Editing a minibinder against a Streptomyces DUF2690 protein

The target is a DUF2690 domain-containing protein from Streptomyces.

Target sequence: MHWRSRSTCVRPGALKESFVIVRRSVLSSVGTAVLTSALLLTPALSAEAAAPTACKGSSCTGKNPQREGCGSGAEVIDRVDPAGGGPRVELRNSARCSSAWARIQKANESWRFRIEIRGGKSYLANASPSYPAYTQMVGSSNAYRACVEQYDGRGGSWSCTGWH

Starting minibinder: MEPQFVMEVEKKLKGNRTVYGILNEYEGKYFYILDFKYGDVYSPTPAKELTDAKNEEEAEKAVIEIVKKLQ

Here is the predicted structure of the unmutated complex.
């Protein structure tokens, strides 16, 4: 754990007024430290720190799988290759969180992909040439799938996994 | 390997919008996205590498500064 005494993001005033910050180094918020790090009004931050268990099921919908700790131990349960070739999209599932999301191989940003609930919300993201991008999660209690397309100005070329 | 979550910065913007700056580390490099929420709709940017950040602290500061400038 390395606390930056210069957590300048913690400048008096500016941090308290404008920003809520959550870091992977939660060790520094153990006990007294600033906490507790993410602040609204001081009290609210403590409450947030007190309940950081992984989300489950529908409470994961719309949340970041890495931030929630759902990516550790997740399995690839399906995959789709775009029609005509291109980056593979994996449909990942976390049993720990009862959630799923999509992850894409590195590719240029014209490739886009999504996770969707049948008849419900979907979350879209673009690929990156340098980094395997991923979407927000959906709770896995409803039917869901992952899809990929290269957007060429007209859309509608989605290739999808089956529903799960 | 998977990108590892480093930091998220949340800022409320004008017009009932919220931006989330999300910093990840992947293979020793740092990448961020900006995810704009309006109502129930999220619109993330593609991930961008923070090529000038030499360590995690610099990457965190960079994302905070990027989000700080958003209106």
């Amino acid at each position: 754990m390395h606390w930056r005494s210069r957590s300048t993001c913690v400048r008096p005033g500016a941090l308290k007024e404008s920003f809520v910050i959550v870091r992977r180094s939660v060790l520094s918020s153990v006990g007294t430290a600033v906490l507790t790090s993410a602040l609204l009004l001081t009290p609210a931050l403590s409450a947030e720190a007190a309940a950081p268990t992984a989300c489950k099921g529908s409470s994961c919908t719309g949340k970041n799988p890495q931030r929630e700790g759902c990516g550790s131990g997740a399995e690839v349960i399906d995959r789709v290759d775009p029609a005509g070739g291109g980056p593979r999209v994996e449909l990942r599932n976390s049993a720990r969180c009862s959630s799923a999301w999509a992850r894409i191989q590195k590719a240029n940003e014209s490739w886009r992909f999504r996770i969707e609930i049948r008849g419900g919300k979907s979350y879209l993201a673009n690929a990156s040439p340098s980094y395997p991008a991923y979407t927000q999660m959906v709770g896995s209690s409803n039917a869901y799938r992952a899809c990929v397309e290269q957007y060429d100005g007209r859309g509608g070329s989605w290739s999808c996994t089956g529903w799960h | 390997m998977e990108p590892q979550f480093v930091m998220e910065v949340e800022k409320k913007l004008k017009g009932n919008r919220t931006v989330y700056g999300i910093l990840n580390e992947y293979e020793g490099k740092y990448f961020y996205i900006l995810d704009f929420k309006y109502g129930d709709v999220y619109s993330p940017t593609p991930a961008k590498e923070l090529t000038d950040a030499k360590n995690e602290e610099e990457a965190e500061k960079a994302v905070i500064e990027i989000v700080k400038k958003l209106q």

Every structure and every effect on binding described here comes from computation rather than experiment.

1. What does F to L at position 31 do? In the starting design, our first template, F31 on the binder's third strand rests against target S130 and Y131. Predicted binding is reduced. The variant cannot be placed reliably on the target, but leucine may be a poor substitute for a flat ring beside Y131.

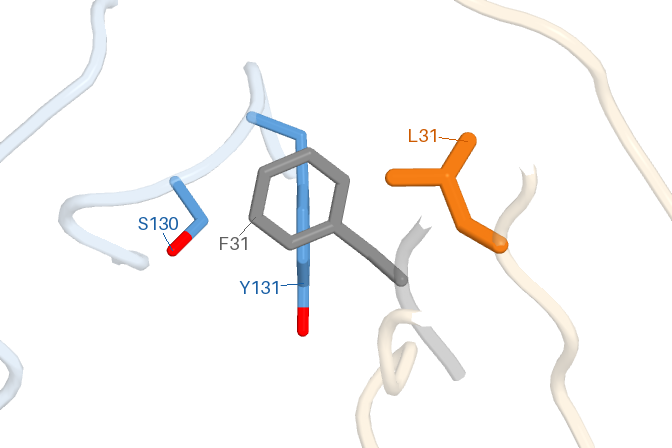
F to L at position 31, with the old side chain in gray, the new one in orange, and target S130 and Y131 in blue. Throughout, dashed lines are the polar contacts of just the one model drawn; some don't hold up in repeat predictions, and the text doesn't count them.

2. How about F to Y at position 5? This first-strand ring lies against target V22, R24, Q66 and R67. The modelled interaction gets stronger, and the variant becomes the template. Tyrosine trades the V22 contact for target S25 and N64, so its hydroxyl probably suits these polar surroundings.

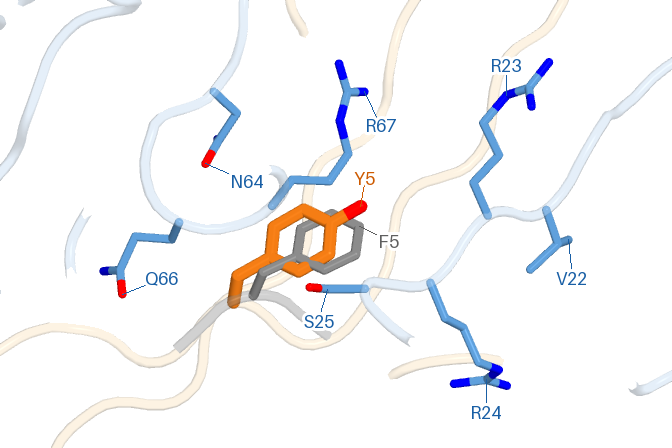
F to Y at position 5, among target V22, R24, S25, N64, Q66 and R67.

3. What follows from P to R at position 46? This loop proline touches target E109 and N126. The variant is expected to be a weaker binder. Arginine forms a salt bridge with E109 and a hydrogen bond to N126, but binder Y42 loses target Y123. That loss, or a less rigid loop, may outweigh the gains.

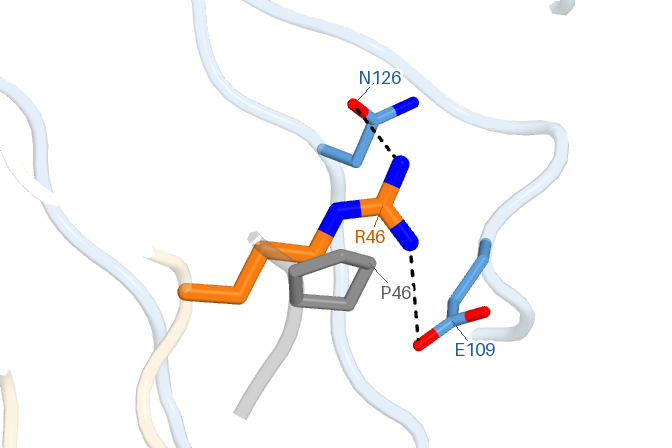
P to R at position 46, beside target E109 and N126.

4. Does K to M at position 12 matter? The lysine, on the first strand, only grazes target F19. Predicted binding is greatly reduced, and no dependable binding arrangement emerges. So faint a contact does not explain the drop.

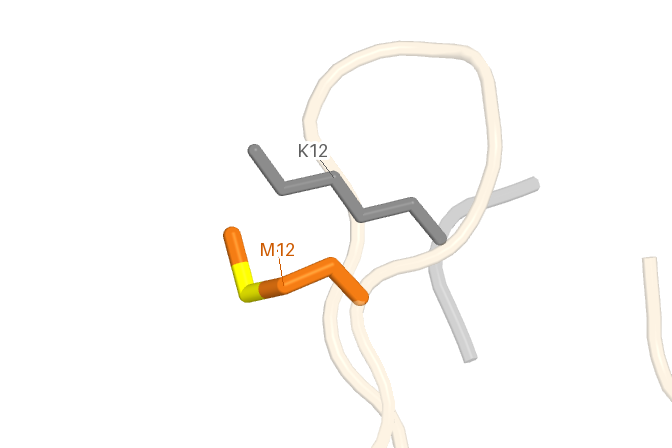
K to M at position 12, with no target residue close enough to draw.

5. What happens with M to Q at position 1? The binder's terminal methionine brushes target R103 and P132. The modelled interaction gets weaker. Glutamine keeps only the light touch on R103, which hints that methionine fits better near P132, though the evidence is thin.

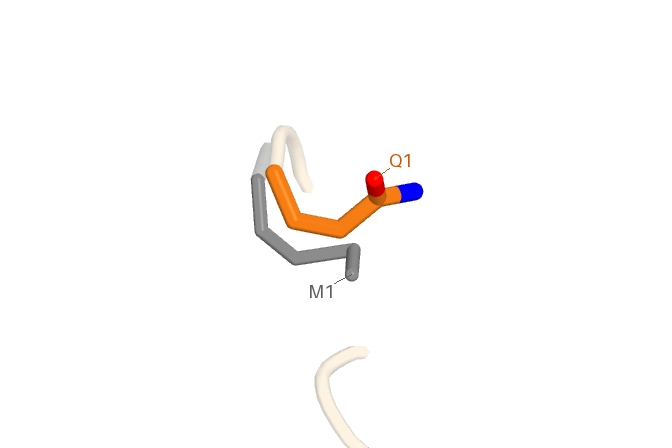
M to Q at position 1, with no target residue near enough to show.

6. How does I to S at position 22 fare? This second-strand isoleucine makes marginal contact with target N64. The result is expected to be a much weaker binder. Serine has no lasting target contact, and despite gains elsewhere, binder Y5, E10 and N24 lose contacts with target R67, I21 and Y134, respectively. Isoleucine may help hold its neighbors in place.

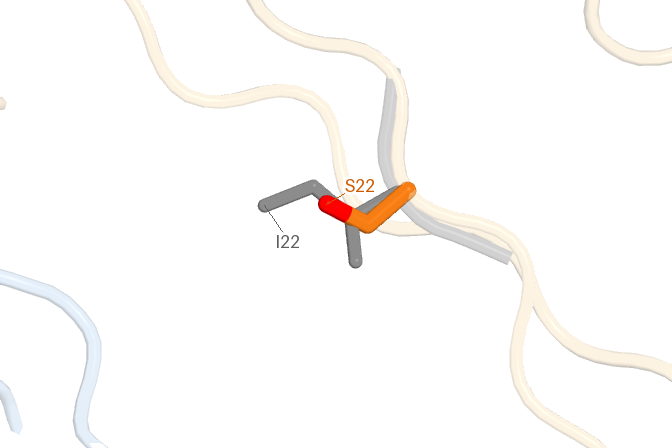
I to S at position 22, with the old binder laid onto the new pose and no target residue close enough to draw.

7. What comes of E to K at position 60? In the template, this helix glutamate forms a salt bridge with target R24. Predicted binding is sharply reduced. The variant's placement is uncertain, but a positive charge facing the target's arginines is a likely cause.

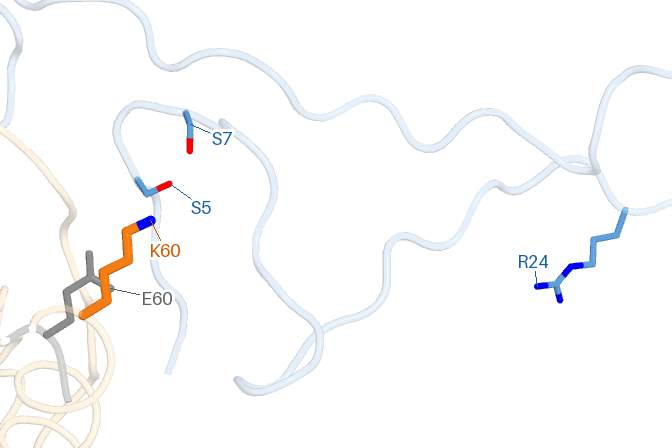
E to K at position 60, with target S5, S7 and R24.

8. And P to E at position 3? This loop proline hydrogen-bonds through its backbone to target Q66 and sits against Y131, P132 and Y134. Predicted binding is greatly improved, and the edit joins the template. The binder shifts, and glutamate keeps the Q66 bond and the tyrosine contacts while forming a salt bridge with target R103, which binder E2 gives up. Binder M1 also gains a backbone hydrogen bond to R103, while Y20 and I22 settle against target R67 and N64. The new charge pair and the new seating probably both help.

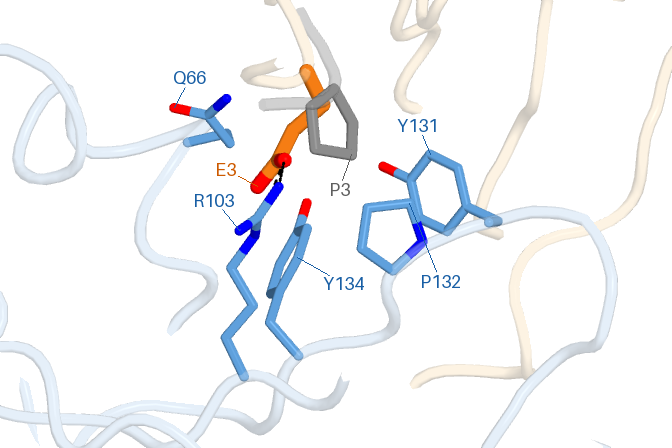
P to E at position 3, with target Q66, R103, Y131, P132 and Y134.

9. What does M to W at position 1 bring? The methionine's backbone now bonds to target R103. Predicted binding is reduced. Tryptophan spreads over target P65, Q66, G71, W101 and Y134 and hydrogen-bonds to Q66, but the R103 bond goes, and binder E3 and N24 lose contacts with Y134. The large ring seems to displace more useful interactions than it adds.

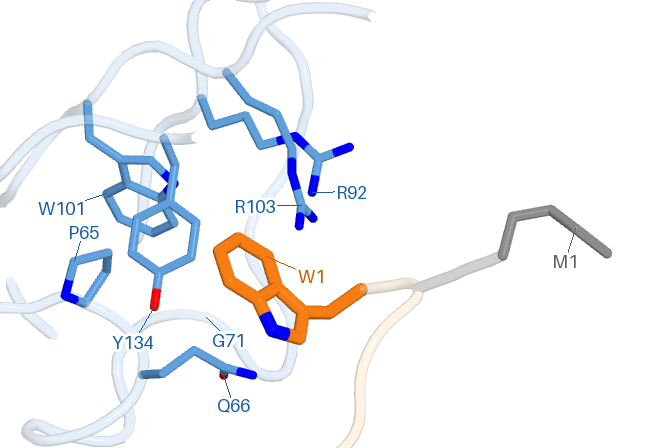
M to W at position 1, with the old binder laid onto the new pose, near target P65, Q66, W101, R103 and Y134.

10. How does M to K at position 7 play out? This first-strand methionine lightly touches target V22 and R23. The modelled interaction gets far weaker, with no trustworthy structure for the complex. Repulsion between lysine and target R23 is a plausible reason.

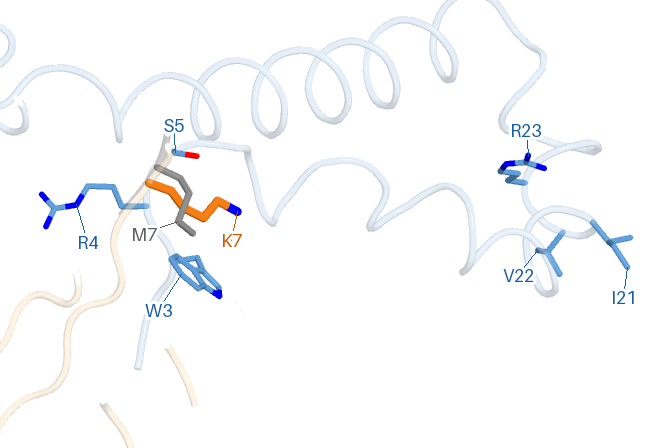
M to K at position 7, near target R4, I21, V22 and R23.

11. What about Y to K at position 26? The tyrosine, on the second strand, leans on target Y131 and P132. A much weaker binder is expected. Where it would sit is unclear, but lysine presumably forfeits the ring packing and brings positive charge near target R103 and K106.

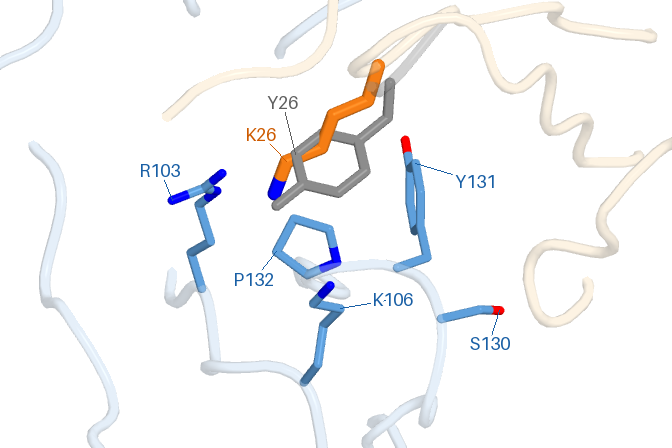
Y to K at position 26, with the variant laid onto the earlier pose, beside target R103, K106, Y131 and P132.

12. Does E to V at position 2 change anything? This loop glutamate makes a salt bridge with target R92. Predicted binding is heavily reduced, and the complex cannot be modelled with confidence. Valine has no charge to pair with arginine, which may account for the loss.

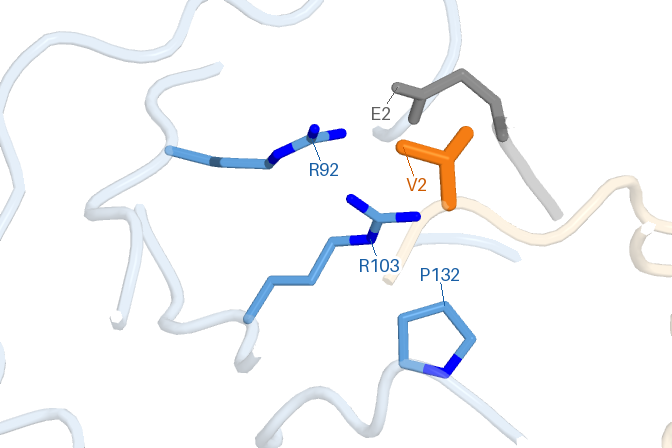
E to V at position 2, with the variant laid onto the earlier pose, near target R92, R103 and P132.

13. Where does P to L at position 44 lead? The proline, on the fourth strand, rests on target Q136. The modelled interaction becomes much weaker, and the binder finds no well-defined position. Leucine may be too bulky here, or the backbone may need proline's constraint.

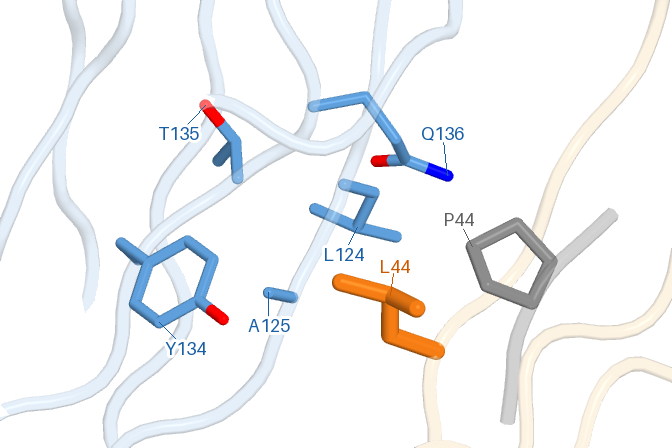
P to L at position 44, with target L124, A125, Y134, T135 and Q136.

14. What is the effect of E to S at position 8? This first-strand glutamate lies against target R67 and forms a salt bridge with it. The variant is expected to be a much stronger binder and becomes the template. Serine hydrogen-bonds to R67, and its backbone pairs with that of target V22. Nearby, binder Y5 bonds to the V22 backbone, binder V6 pairs with the backbone of target R24, and binder V9 meets target I21. A shorter side chain probably lets the strands align more closely.

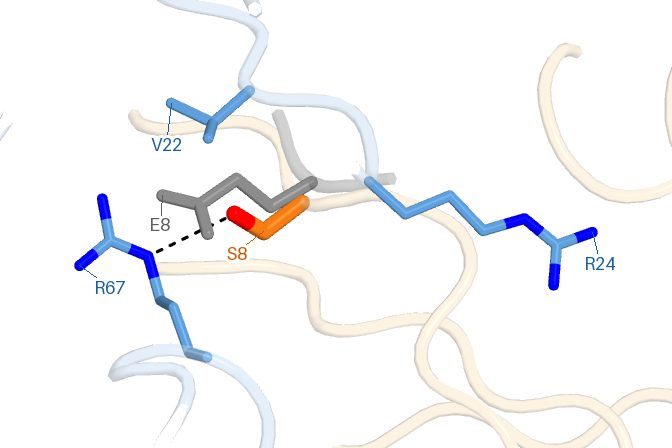
E to S at position 8, with target V22, R24 and R67.

15. How does I to Q at position 22 turn out? The isoleucine now sits against target N64 and R67. Predicted binding is greatly reduced. Glutamine only skims target Q66 and R67, and although some contacts appear elsewhere, binder M1, E2 and Y5 lose interactions with target R103, R92 and Q66, respectively. Together with the serine result, this suggests a need for nonpolar bulk.

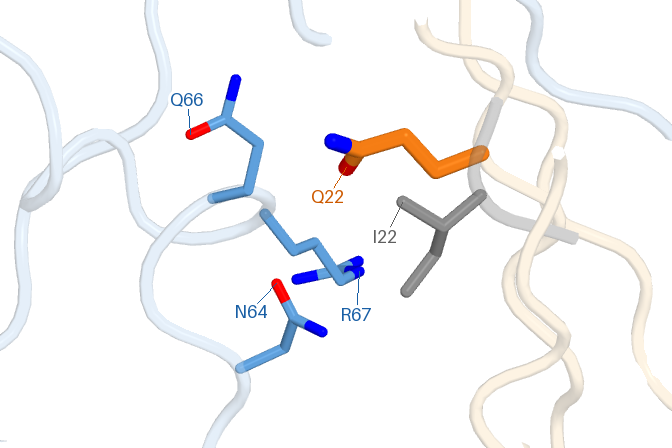
I to Q at position 22, with target N64, Q66 and R67.

16. What does E to V at position 10 do? This first-strand glutamate pairs backbones with target V20 and forms a salt bridge with target R67. Predicted binding is essentially unchanged, so the template keeps E10. Valine retains the backbone bond without the salt bridge, and binder I64 gains contact with target F19. The backbone may matter more than the charge here.

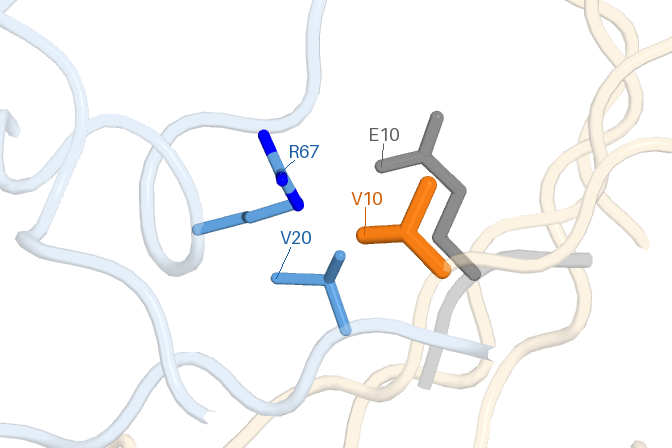
E to V at position 10, with target V20 and R67.

17. How about E to D at position 2? The glutamate still pairs with target R92. The modelled interaction stays about as strong, and the template keeps E2. Aspartate forms salt bridges with target R92 and R103. Set beside the valine result, this suggests that negative charge counts for more than length.

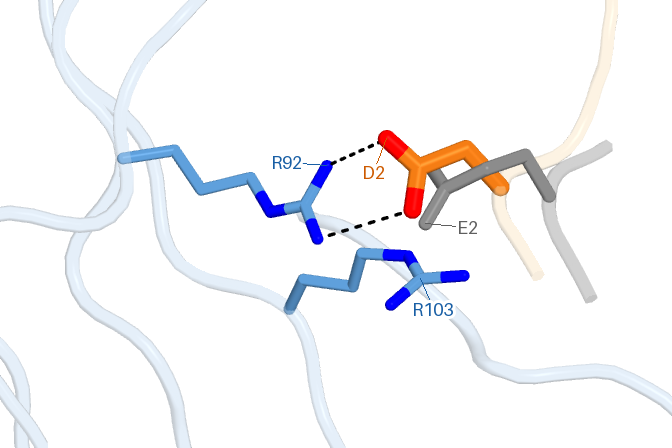
E to D at position 2, with target R92 and R103.

The best design carries P to E at position 3, F to Y at position 5 and E to S at position 8. It is expected to be a much stronger binder than the starting design, and its interface is predicted with confidence.

Final minibinder: MEEQYVMSVEKKLKGNRTVYGILNEYEGKYFYILDFKYGDVYSPTPAKELTDAKNEEEAEKAVIEIVKKLQ

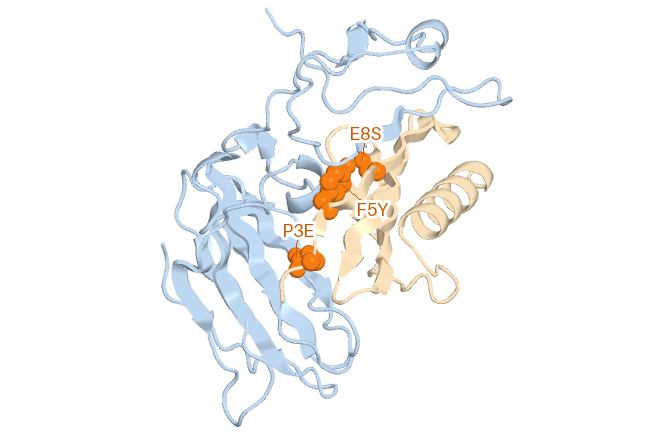
The whole final complex, with the target in pale blue, the binder in pale orange, and the side chains that differ from the start as orange spheres.

What does this target want from a binder? The predictions favor a strand that pairs with the target's own, joining the backbone at binder positions 6, 8 and 10 to target R24, V22 and V20. Along it, they prefer a small polar serine at 8 and a tyrosine at 5, while 10 accepts glutamate or valine. They also favor acidic side chains facing the target's arginines: glutamate or aspartate at 2 for R92, glutamate at 3 for R103, and glutamate at 60 for R23 or R24. Aromatic rings at binder positions 26 and 31 suit the patch around target Y131, and nonpolar isoleucine suits position 22.

The predictions argue against lysine at binder positions 7, 26 and 60, polar residues at 22, and valine at 2. Binder M1, K12, P44 and P46 are each favored over the replacements tried. Extra contacts from a larger side chain also call for caution: at positions 1 and 46 they come with losses elsewhere and a weaker modelled interaction.